Client: The target is a DUF4145 domain-containing protein from Butyricicoccus.

Target sequence: MMQELQIFFQSVQLEQYRTELVCCNRFSEQYGLSLSEAQMEQLAVRHIEALRASGRVEFGTGVLEKLVHAFCDSPYLVQENYADTLTKLQELFYHLKTDCMERVSDDELVEAMQLIYNEAVHGDLTGLMDADRDTIYRIVRTGSLCSTLWEQESTGWNDE

Starting binder: SLKEYFEALEAFYKLAMEEAEKADSEESVKKVIYLQAAFAQIASELVGPVDGEKFSEAEELMKRNPNKRREALEEFKKLATELYEKVKKALQ

Predicted complex (target, then binder):
């Protein structure tokens, strides 16, 4: 019974995320970015796996749509890296959400990730992966990067 | 099929309500949230888009504020019951 329900639910999730990603393509196409049918399928599967691995759920509009809307105007996204970058961003989102001890909202975290990605690490996902909790809290609180942190390095900042 | 969707909906609804009565641990709370998300997503296939923001607000309240857990669980139950009745009416 429970296994059959879970399998059925996974098929429902796949269809809903694919539908969401089709709608996202209508938005992202204005920036020259789109996902193929195969890329949408793979991204949806990876997203469901990331939710399960992090013990999280989504109601209604989820993180994928938020990431598409926040990142599509980035000068560091091109068609060739778009699907892979989205996959890594949504997995990184859950890592960072947990590292922030659930103290930032989804929208606040997406905004901070976009700011770091574009303004601090210039499209380097490895640099974004290294963002620490205190840096994210400061960005959320102030709405801006701390220029002193980036002048000294992107690995943290002093108590100030 | 429509029948399979409705049977899954009812099963998740029942499991969510049963687990919400237990709601005495972080594990139980996580299970309620999962069952409600499954319920809501299946319902959206039957009656069209569901406003997930109220469910998400209740989830965030429950996870961030243990003192507000009971309040959030009652909001989940209310939202789920309203949606379940909507689906039943739509399928008549």
């Amino acid at each position: 019974m429970m296994q059959e329900l879970q399998i059925f639910f996974q098929s429902v999730q796949l269809e809903q995320y694919r539908t969401e990603l089709v709608c996202c393509n209508r938005f992202s196409e204005q920036y020259g970015l789109s996902l193929s049918e195969a890329q949408m399928e793979q991204l949806a599967v990876r997203h469901i796996e990331a939710l399960r691995a992090s013990g999280r759920v989504e109601f209604g509009t989820g993180v994928l749509e938020k990431l598409v809307h926040a990142f599509c105007d980035s000068p560091y996204l091109v068609q060739e890296n778009y699907a892979d970058t989205l996959t890594k961003l949504q997995e990184l989102f859950y890592h960072l959400k947990t590292d922030c001890m659930e103290r930032v909202s989804d929208d606040e975290l997406v905004e901070a990730m976009q700011l770091i990605y574009n303004e601090a690490v210039h499209g380097d996902l490895t640099g974004l992966m290294d963002a620490d909790r205190d840096t994210i809290y400061r960005i959320v609180r102030t709405g801006s990067l701390c220029s002193t942190l980036w002048e000294q390095e992107s690995t943290g900042w002093n108590d100030e | 099929s429509l029948k399979e969707y409705f049977e899954a909906l009812e099963a998740f609804y029942k499991l969510a309500m049963e687990e919400a009565e237990k709601a005495d641990s972080e594990e139980s709370v996580k299970k309620v949230i999962y069952l409600q998300a499954a319920f809501a997503q299946i319902a959206s296939e039957l009656v069209g888009p569901v406003d997930g923001e109220k469910f998400s607000e209740a989830e965030e309240l429950m996870k961030r504020n243990p003192n507000k857990r009971r309040e959030a669980l009652e909001e989940f139950k209310k939202l789920a019951t309203e949606l379940y009745e909507k689906v039943k009416k739509a399928l008549q």

Consultant: Every structure and binding outcome here comes from computation, not measurement.

Client: Does L35Q/F55M make the binder stick better to the target?

Consultant: No, predicted binding is far worse, and no reliable complex emerges. Binder Leu35, on helix 2, grazes target Met2, while Phe55, on helix 3, rests against target Phe59. Losing that aromatic pairing may be costly, but the two replacements cannot be judged separately. The starting design remains the reference.

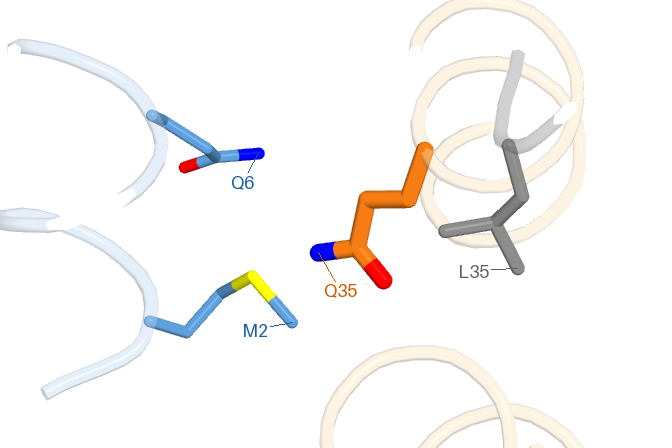
L35Q beside target Met2 and Gln6, with the old side chain gray, the new one orange and target residues blue. Here and below, any dashes link polar atoms that lie close in one sampled model; some don't hold up in repeat predictions, and the text doesn't count them.

Client: Does E45P/K63N make the association less stable?

Consultant: Yes, far less stable in the model, with no dependable binding arrangement. Binder Glu45, on helix 2, hydrogen-bonds to target Gln16; proline cannot do the same and tends to distort helices. Replacing Lys63 on helix 3 removes a positive charge near target Arg56, but any relief is not enough.

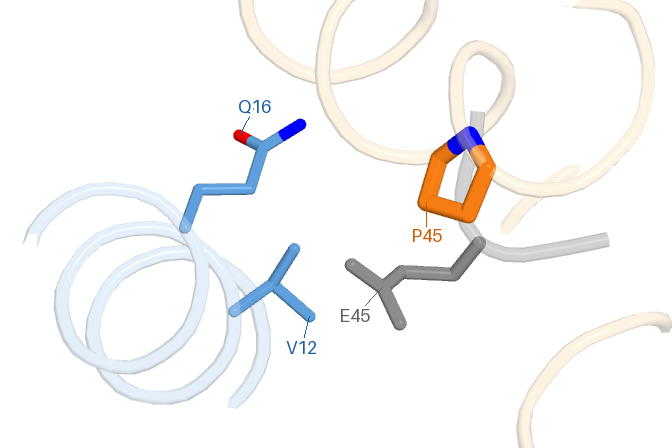
E45P with target Val12 and Gln16.

Client: Does A40V strengthen or weaken the complex?

Consultant: It strengthens the predicted complex. Binder Ala40, on helix 2, only just reaches target Phe59, whereas valine sits against the ring. Its extra methyl groups probably fill spare room beside that hydrophobic surface. This design becomes the reference.

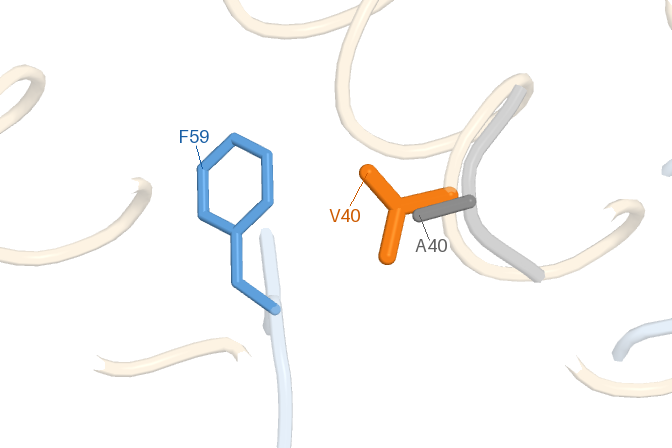
A40V next to target Phe59.

Client: Does A37I/E45D make the binder bind better?

Consultant: No, it is predicted to bind much worse, without a trustworthy placement. Both sites are on binder helix 2. Ala37 nestles against target Val57 and Phe59, where branched isoleucine may not fit. Aspartate keeps the charge of Glu45 but may be too short to reach target Gln16.

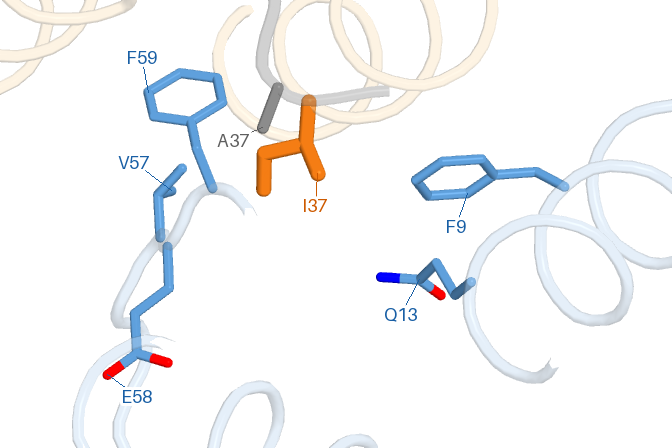
A37I among target Phe9, Val57, Glu58 and Phe59.

Client: Is binding better after A37L/Q41M, or not?

Consultant: It is not. The prediction is far worse and yields no convincing complex. Leucine again adds bulk at position 37. One helical turn along, binder Gln41 lies against target Phe9 and makes hydrogen bonds involving backbone atoms with target Gln16 and Glu58. Methionine lacks its polar amide, so either crowding or lost bonding could be responsible.

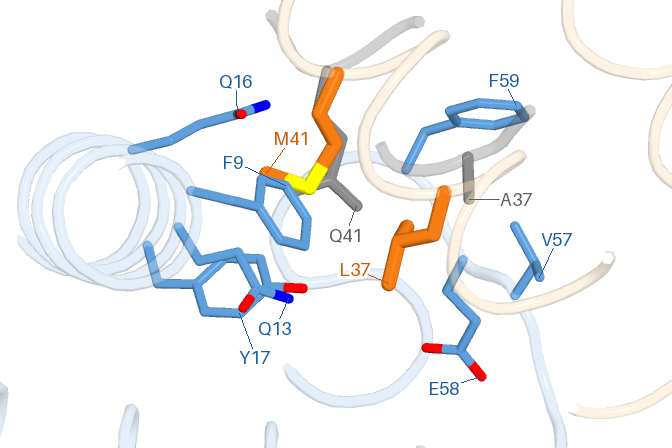
A37L/Q41M with target Phe9, Gln16, Val57, Glu58 and Phe59.

Client: Does Y34K give better affinity than the reference has?

Consultant: No, much poorer predicted affinity, and the binder finds no clear position. Its Tyr34, on helix 2, leans on target Phe9. A flexible, charged lysine is probably a poor substitute for a broad ring against that nonpolar surface.

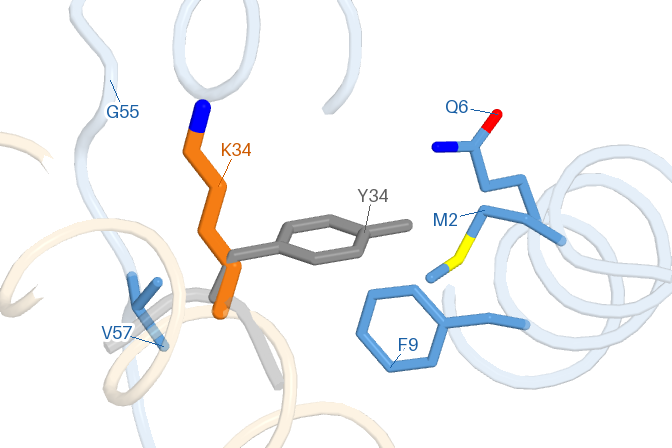
Y34K near target Met2, Gln6, Phe9 and Val57.

Client: Does I42M/G52L help the binder stick?

Consultant: No, it makes modelled binding far worse. On binder helix 2, Ile42 touches target Phe8 and Val12, while methionine touches Phe8 and Phe9. On helix 3, leucine presses against target Phe59, which Gly52 only skims. Binder Tyr34 gains contact with target Gln6, but Gln36 leaves Phe59, and Gln41 and Ser44 lose their hydrogen bonds to target Gln16. The new side chains seem to shift the binder at the expense of its polar contacts.

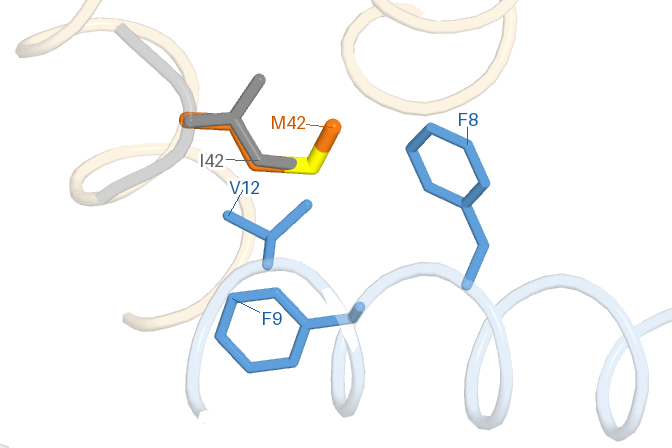
I42M with target Phe8, Phe9 and Val12.

Client: Is the association less stable with Y34V?

Consultant: Yes, it is computed to be much less stable. Valine gives up binder Tyr34's contact with target Phe9 and merely brushes target Val57. Taken with the lysine result, this suggests that the position needs the ring's size and shape, and that being nonpolar is not enough.

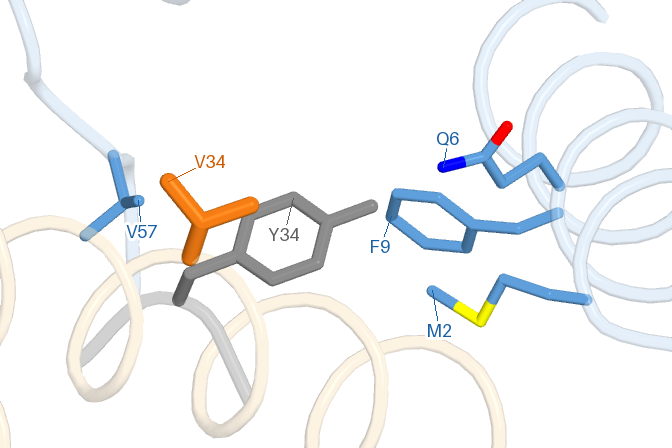
Y34V near target Phe9 and Val57.

Client: Does A8V/L15T strengthen the complex or weaken it?

Consultant: It weakens the modelled complex. Both replacements are on binder helix 1. Valine keeps Ala8's contact with target Phe8 and adds target Leu5, but threonine loses Leu15's light touch on target Met2 and Leu5. Binder Tyr5 also parts from target Val12. Both new residues are beta-branched, which helices tolerate less well, and that may contribute.

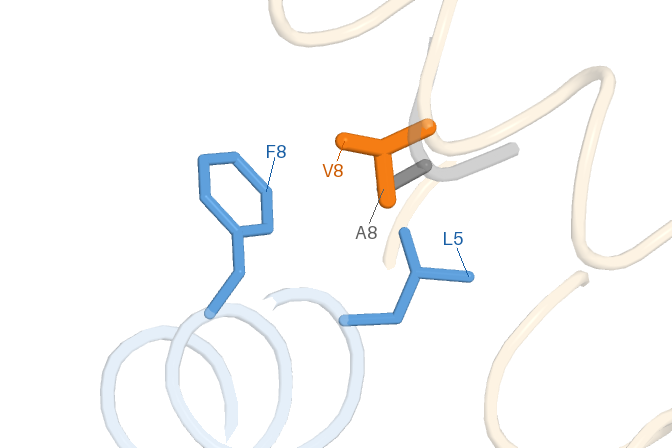
A8V with target Leu5 and Phe8.

Client: Does the binder bind better with Q36R?

Consultant: No, predicted binding falls sharply, leaving no credible complex. Binder Gln36, on helix 2, lies against target Phe59. Arginine can stack on aromatic rings, but here its length and charge seem ill suited to the hydrophobic surroundings.

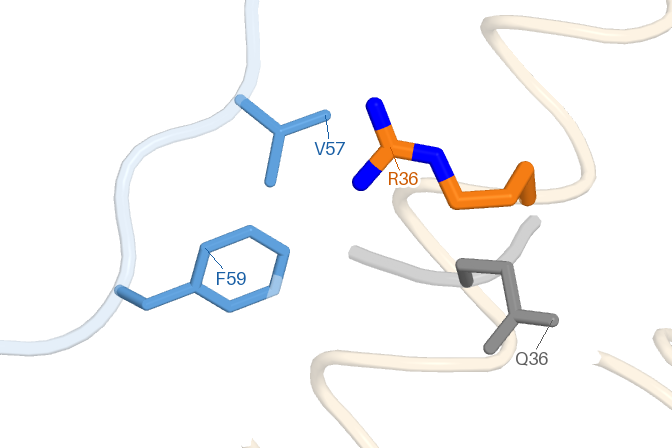
Q36R beside target Val57 and Phe59.

Client: Is binding any better after L35M/A38T?

Consultant: No, it is expected to be far worse, with the binder's placement unresolved. On binder helix 2, Leu35 is at the fringe near target Met2, while Ala38 directly meets target Phe9. Threonine brings a branch and a hydroxyl to that close contact, a plausible problem, although methionine may share the blame.

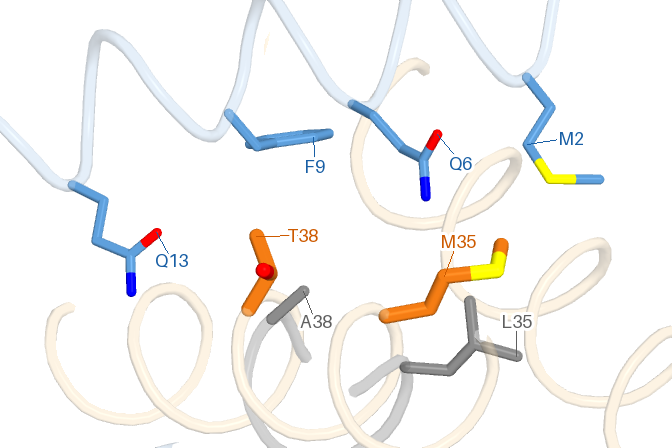
L35M/A38T with target Met2, Gln6, Phe9 and Gln13.

Client: Does L15V/I42V improve on the reference's affinity?

Consultant: No, computed affinity is much poorer. Binder Val15 meets target Met2 more firmly than leucine does, and Gln41 gains packing with target Gln16. However, shortening binder Ile42 loses target Val12 and leaves only a faint touch on Phe8. Both designs that alter Ile42 lose Val12, hinting that this contact matters, though each carries another replacement.

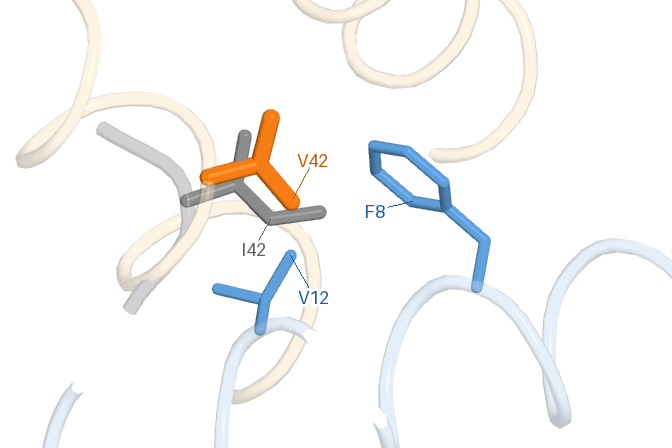
I42V with target Phe8 and Val12.

Client: Does Q36F/A80G make the binder stick better?

Consultant: Yes, it improves predicted binding. Binder position 36 still meets target Phe59, now with an aromatic ring, which plausibly suits it better than glutamine or arginine. Position 80, on helix 4, has no lasting target contact as either alanine or glycine, and its contribution is not isolated. Both replacements enter the reference, joining A40V.

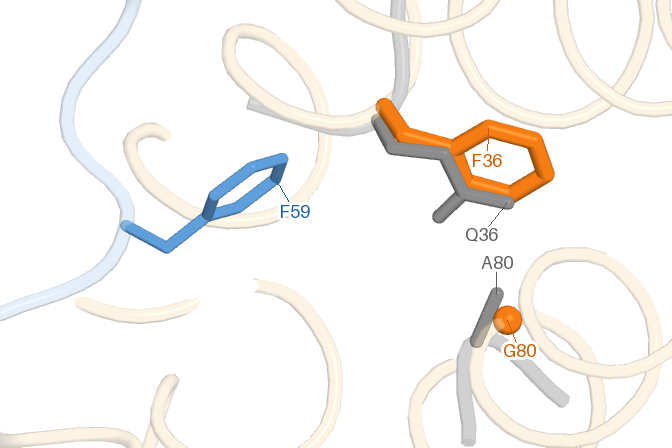
Q36F/A80G, with target Phe59 shown.

Client: Does E59I destabilize the association?

Consultant: Yes, the predicted association becomes less stable. Binder Glu59, on helix 3, touches target Phe59, and so does isoleucine, but binder Ile33 and Phe76 lose their contacts with that ring. The branched side chain may disturb how the ring is seated, so extra hydrophobicity does not automatically help.

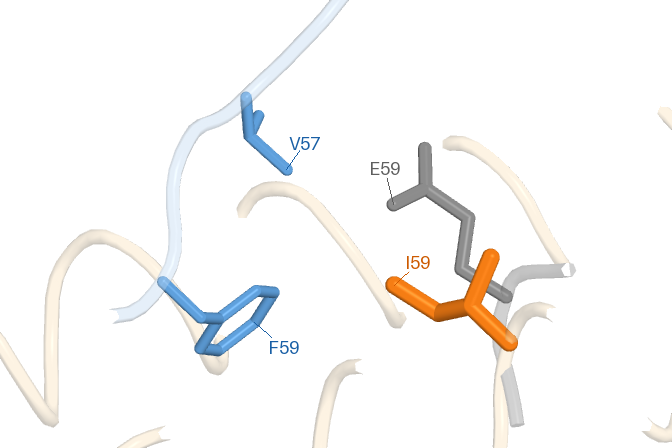
E59I beside target Val57 and Phe59.

Client: Does A37R/R64K strengthen or weaken the complex?

Consultant: It greatly weakens it in the prediction. Binder Arg37 keeps alanine's contacts with target Val57 and Phe59 and hydrogen-bonds to target Tyr17 and the Glu58 backbone. Binder Gln41 loses its own bond to that backbone, despite gaining contacts with target Gln16, and Glu45 picks up target Val12. Position 64, on helix 3, stays marginal near target Glu102. Arginine may be displacing Gln41, and more contacts need not mean a better fit.

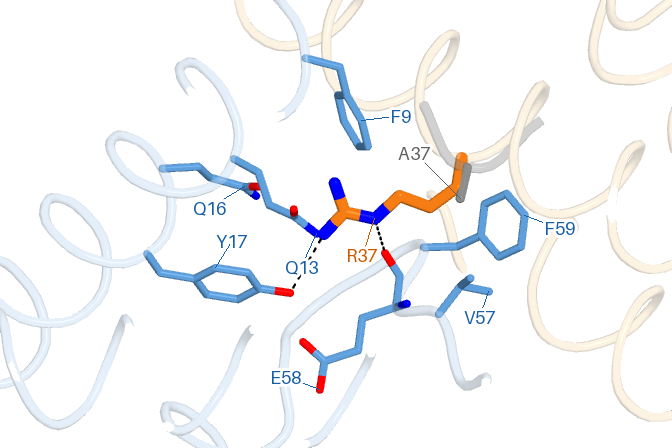
A37R among target Gln16, Tyr17, Val57, Glu58 and Phe59.

Client: Does L9A/L35Y make the binder bind better?

Consultant: Yes, predicted binding goes up. Binder Tyr35 settles against target Met2, which leucine only grazes, and Leu15 joins it there, although Lys63 loses a salt bridge to target Glu102. Aromatic rings pair well with methionine, which may explain the gain. Position 9, on helix 1, has no steady target contact either way, but could act indirectly. The reference takes both replacements.

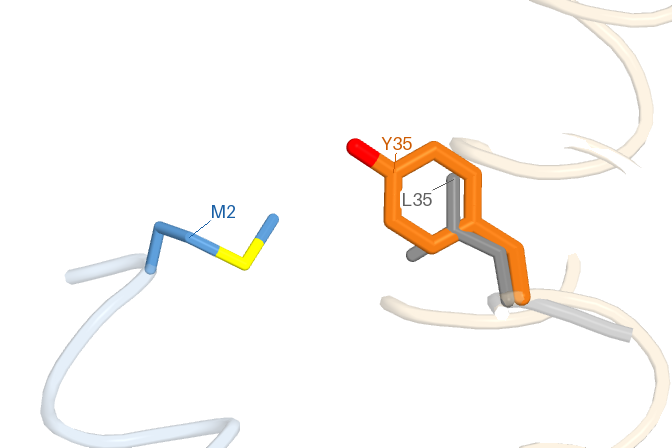
L35Y next to target Met2.

Client: Is binding better after A38T on its own, or not?

Consultant: It is worse in the model. Threonine still meets target Phe9, but binder Phe12 and Tyr34 lose that ring, and Ile42 loses target Phe8. Binder Phe36 regains contact with target Phe59, which does not compensate. Alanine's small size probably lets its neighbors close around Phe9, consistent with the earlier L35M/A38T result.

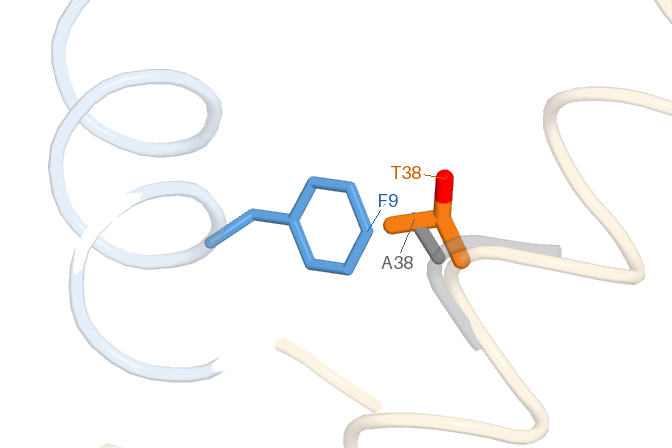
A38T against target Phe9.

Client: Does F12L/E45R give better affinity than the reference?

Consultant: No, far poorer predicted affinity. On binder helix 1, Phe12 spans target Leu5 and Phe9, while leucine reaches only Leu5. Binder Arg45 forms a salt bridge with target Glu15 but abandons Gln16. Binder Gln41 and Ser44 also lose their hydrogen bonds to Gln16, and Gln41 loses its bond to the target Glu58 backbone. The salt bridge appears a poor trade for those polar and aromatic contacts.

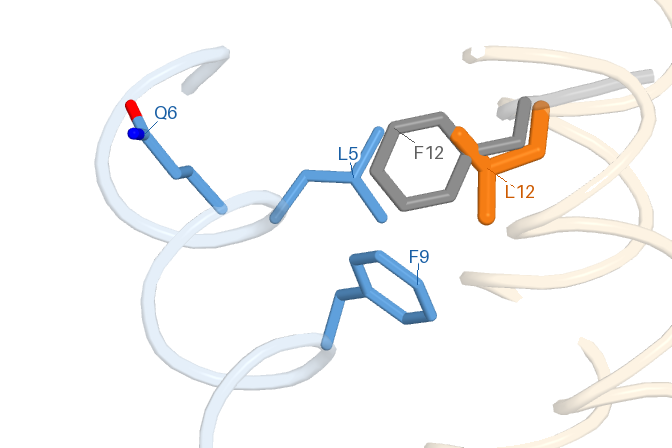
F12L with target Leu5, Gln6 and Phe9.

Client: Which design is best overall?

Consultant: The one carrying L9A/L35Y/Q36F/A40V/A80G. It is predicted to bind far better than the start, with a confidently modelled interface.

Final sequence: SLKEYFEAAEAFYKLAMEEAEKADSEESVKKVIYYFAAFVQIASELVGPVDGEKFSEAEELMKRNPNKRREALEEFKKLGTELYEKVKKALQ

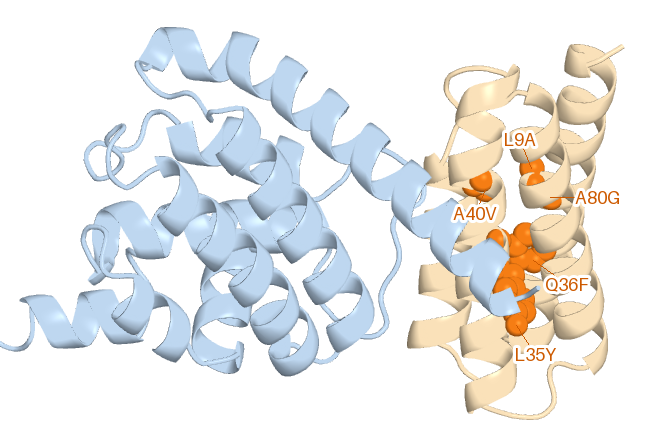
The final complex, with the target pale blue, the binder pale orange and the changed side chains as orange spheres.

Client: What does this target want from a binder?

Consultant: The predictions favor close hydrophobic packing in two areas. Along the target helix bearing Met2, Leu5, Phe8, Phe9 and Val12, they favor binder aromatics at 12, 34 and 35, isoleucine at 42 and a small alanine at 38. Around target loop residues Val57 and Phe59, they favor binder Ala37 and Val40, with Phe55 and Glu59 retained. Binder Phe36 belongs to an improved design, though its contact with Phe59 is not consistent.

They also favor keeping binder Gln41, Ser44 and Glu45 bonded to target Gln16, with Gln41 reaching the target Glu58 backbone. They disfavor lysine or valine at 34, arginine at 36, threonine at 38 and isoleucine at 59. Designs that enlarge Ala37 or replace Ile42 or Glu45 also fare badly, though always alongside another replacement. Overall, the predictions favor filling spare room beside nonpolar target residues without displacing the contacts already there.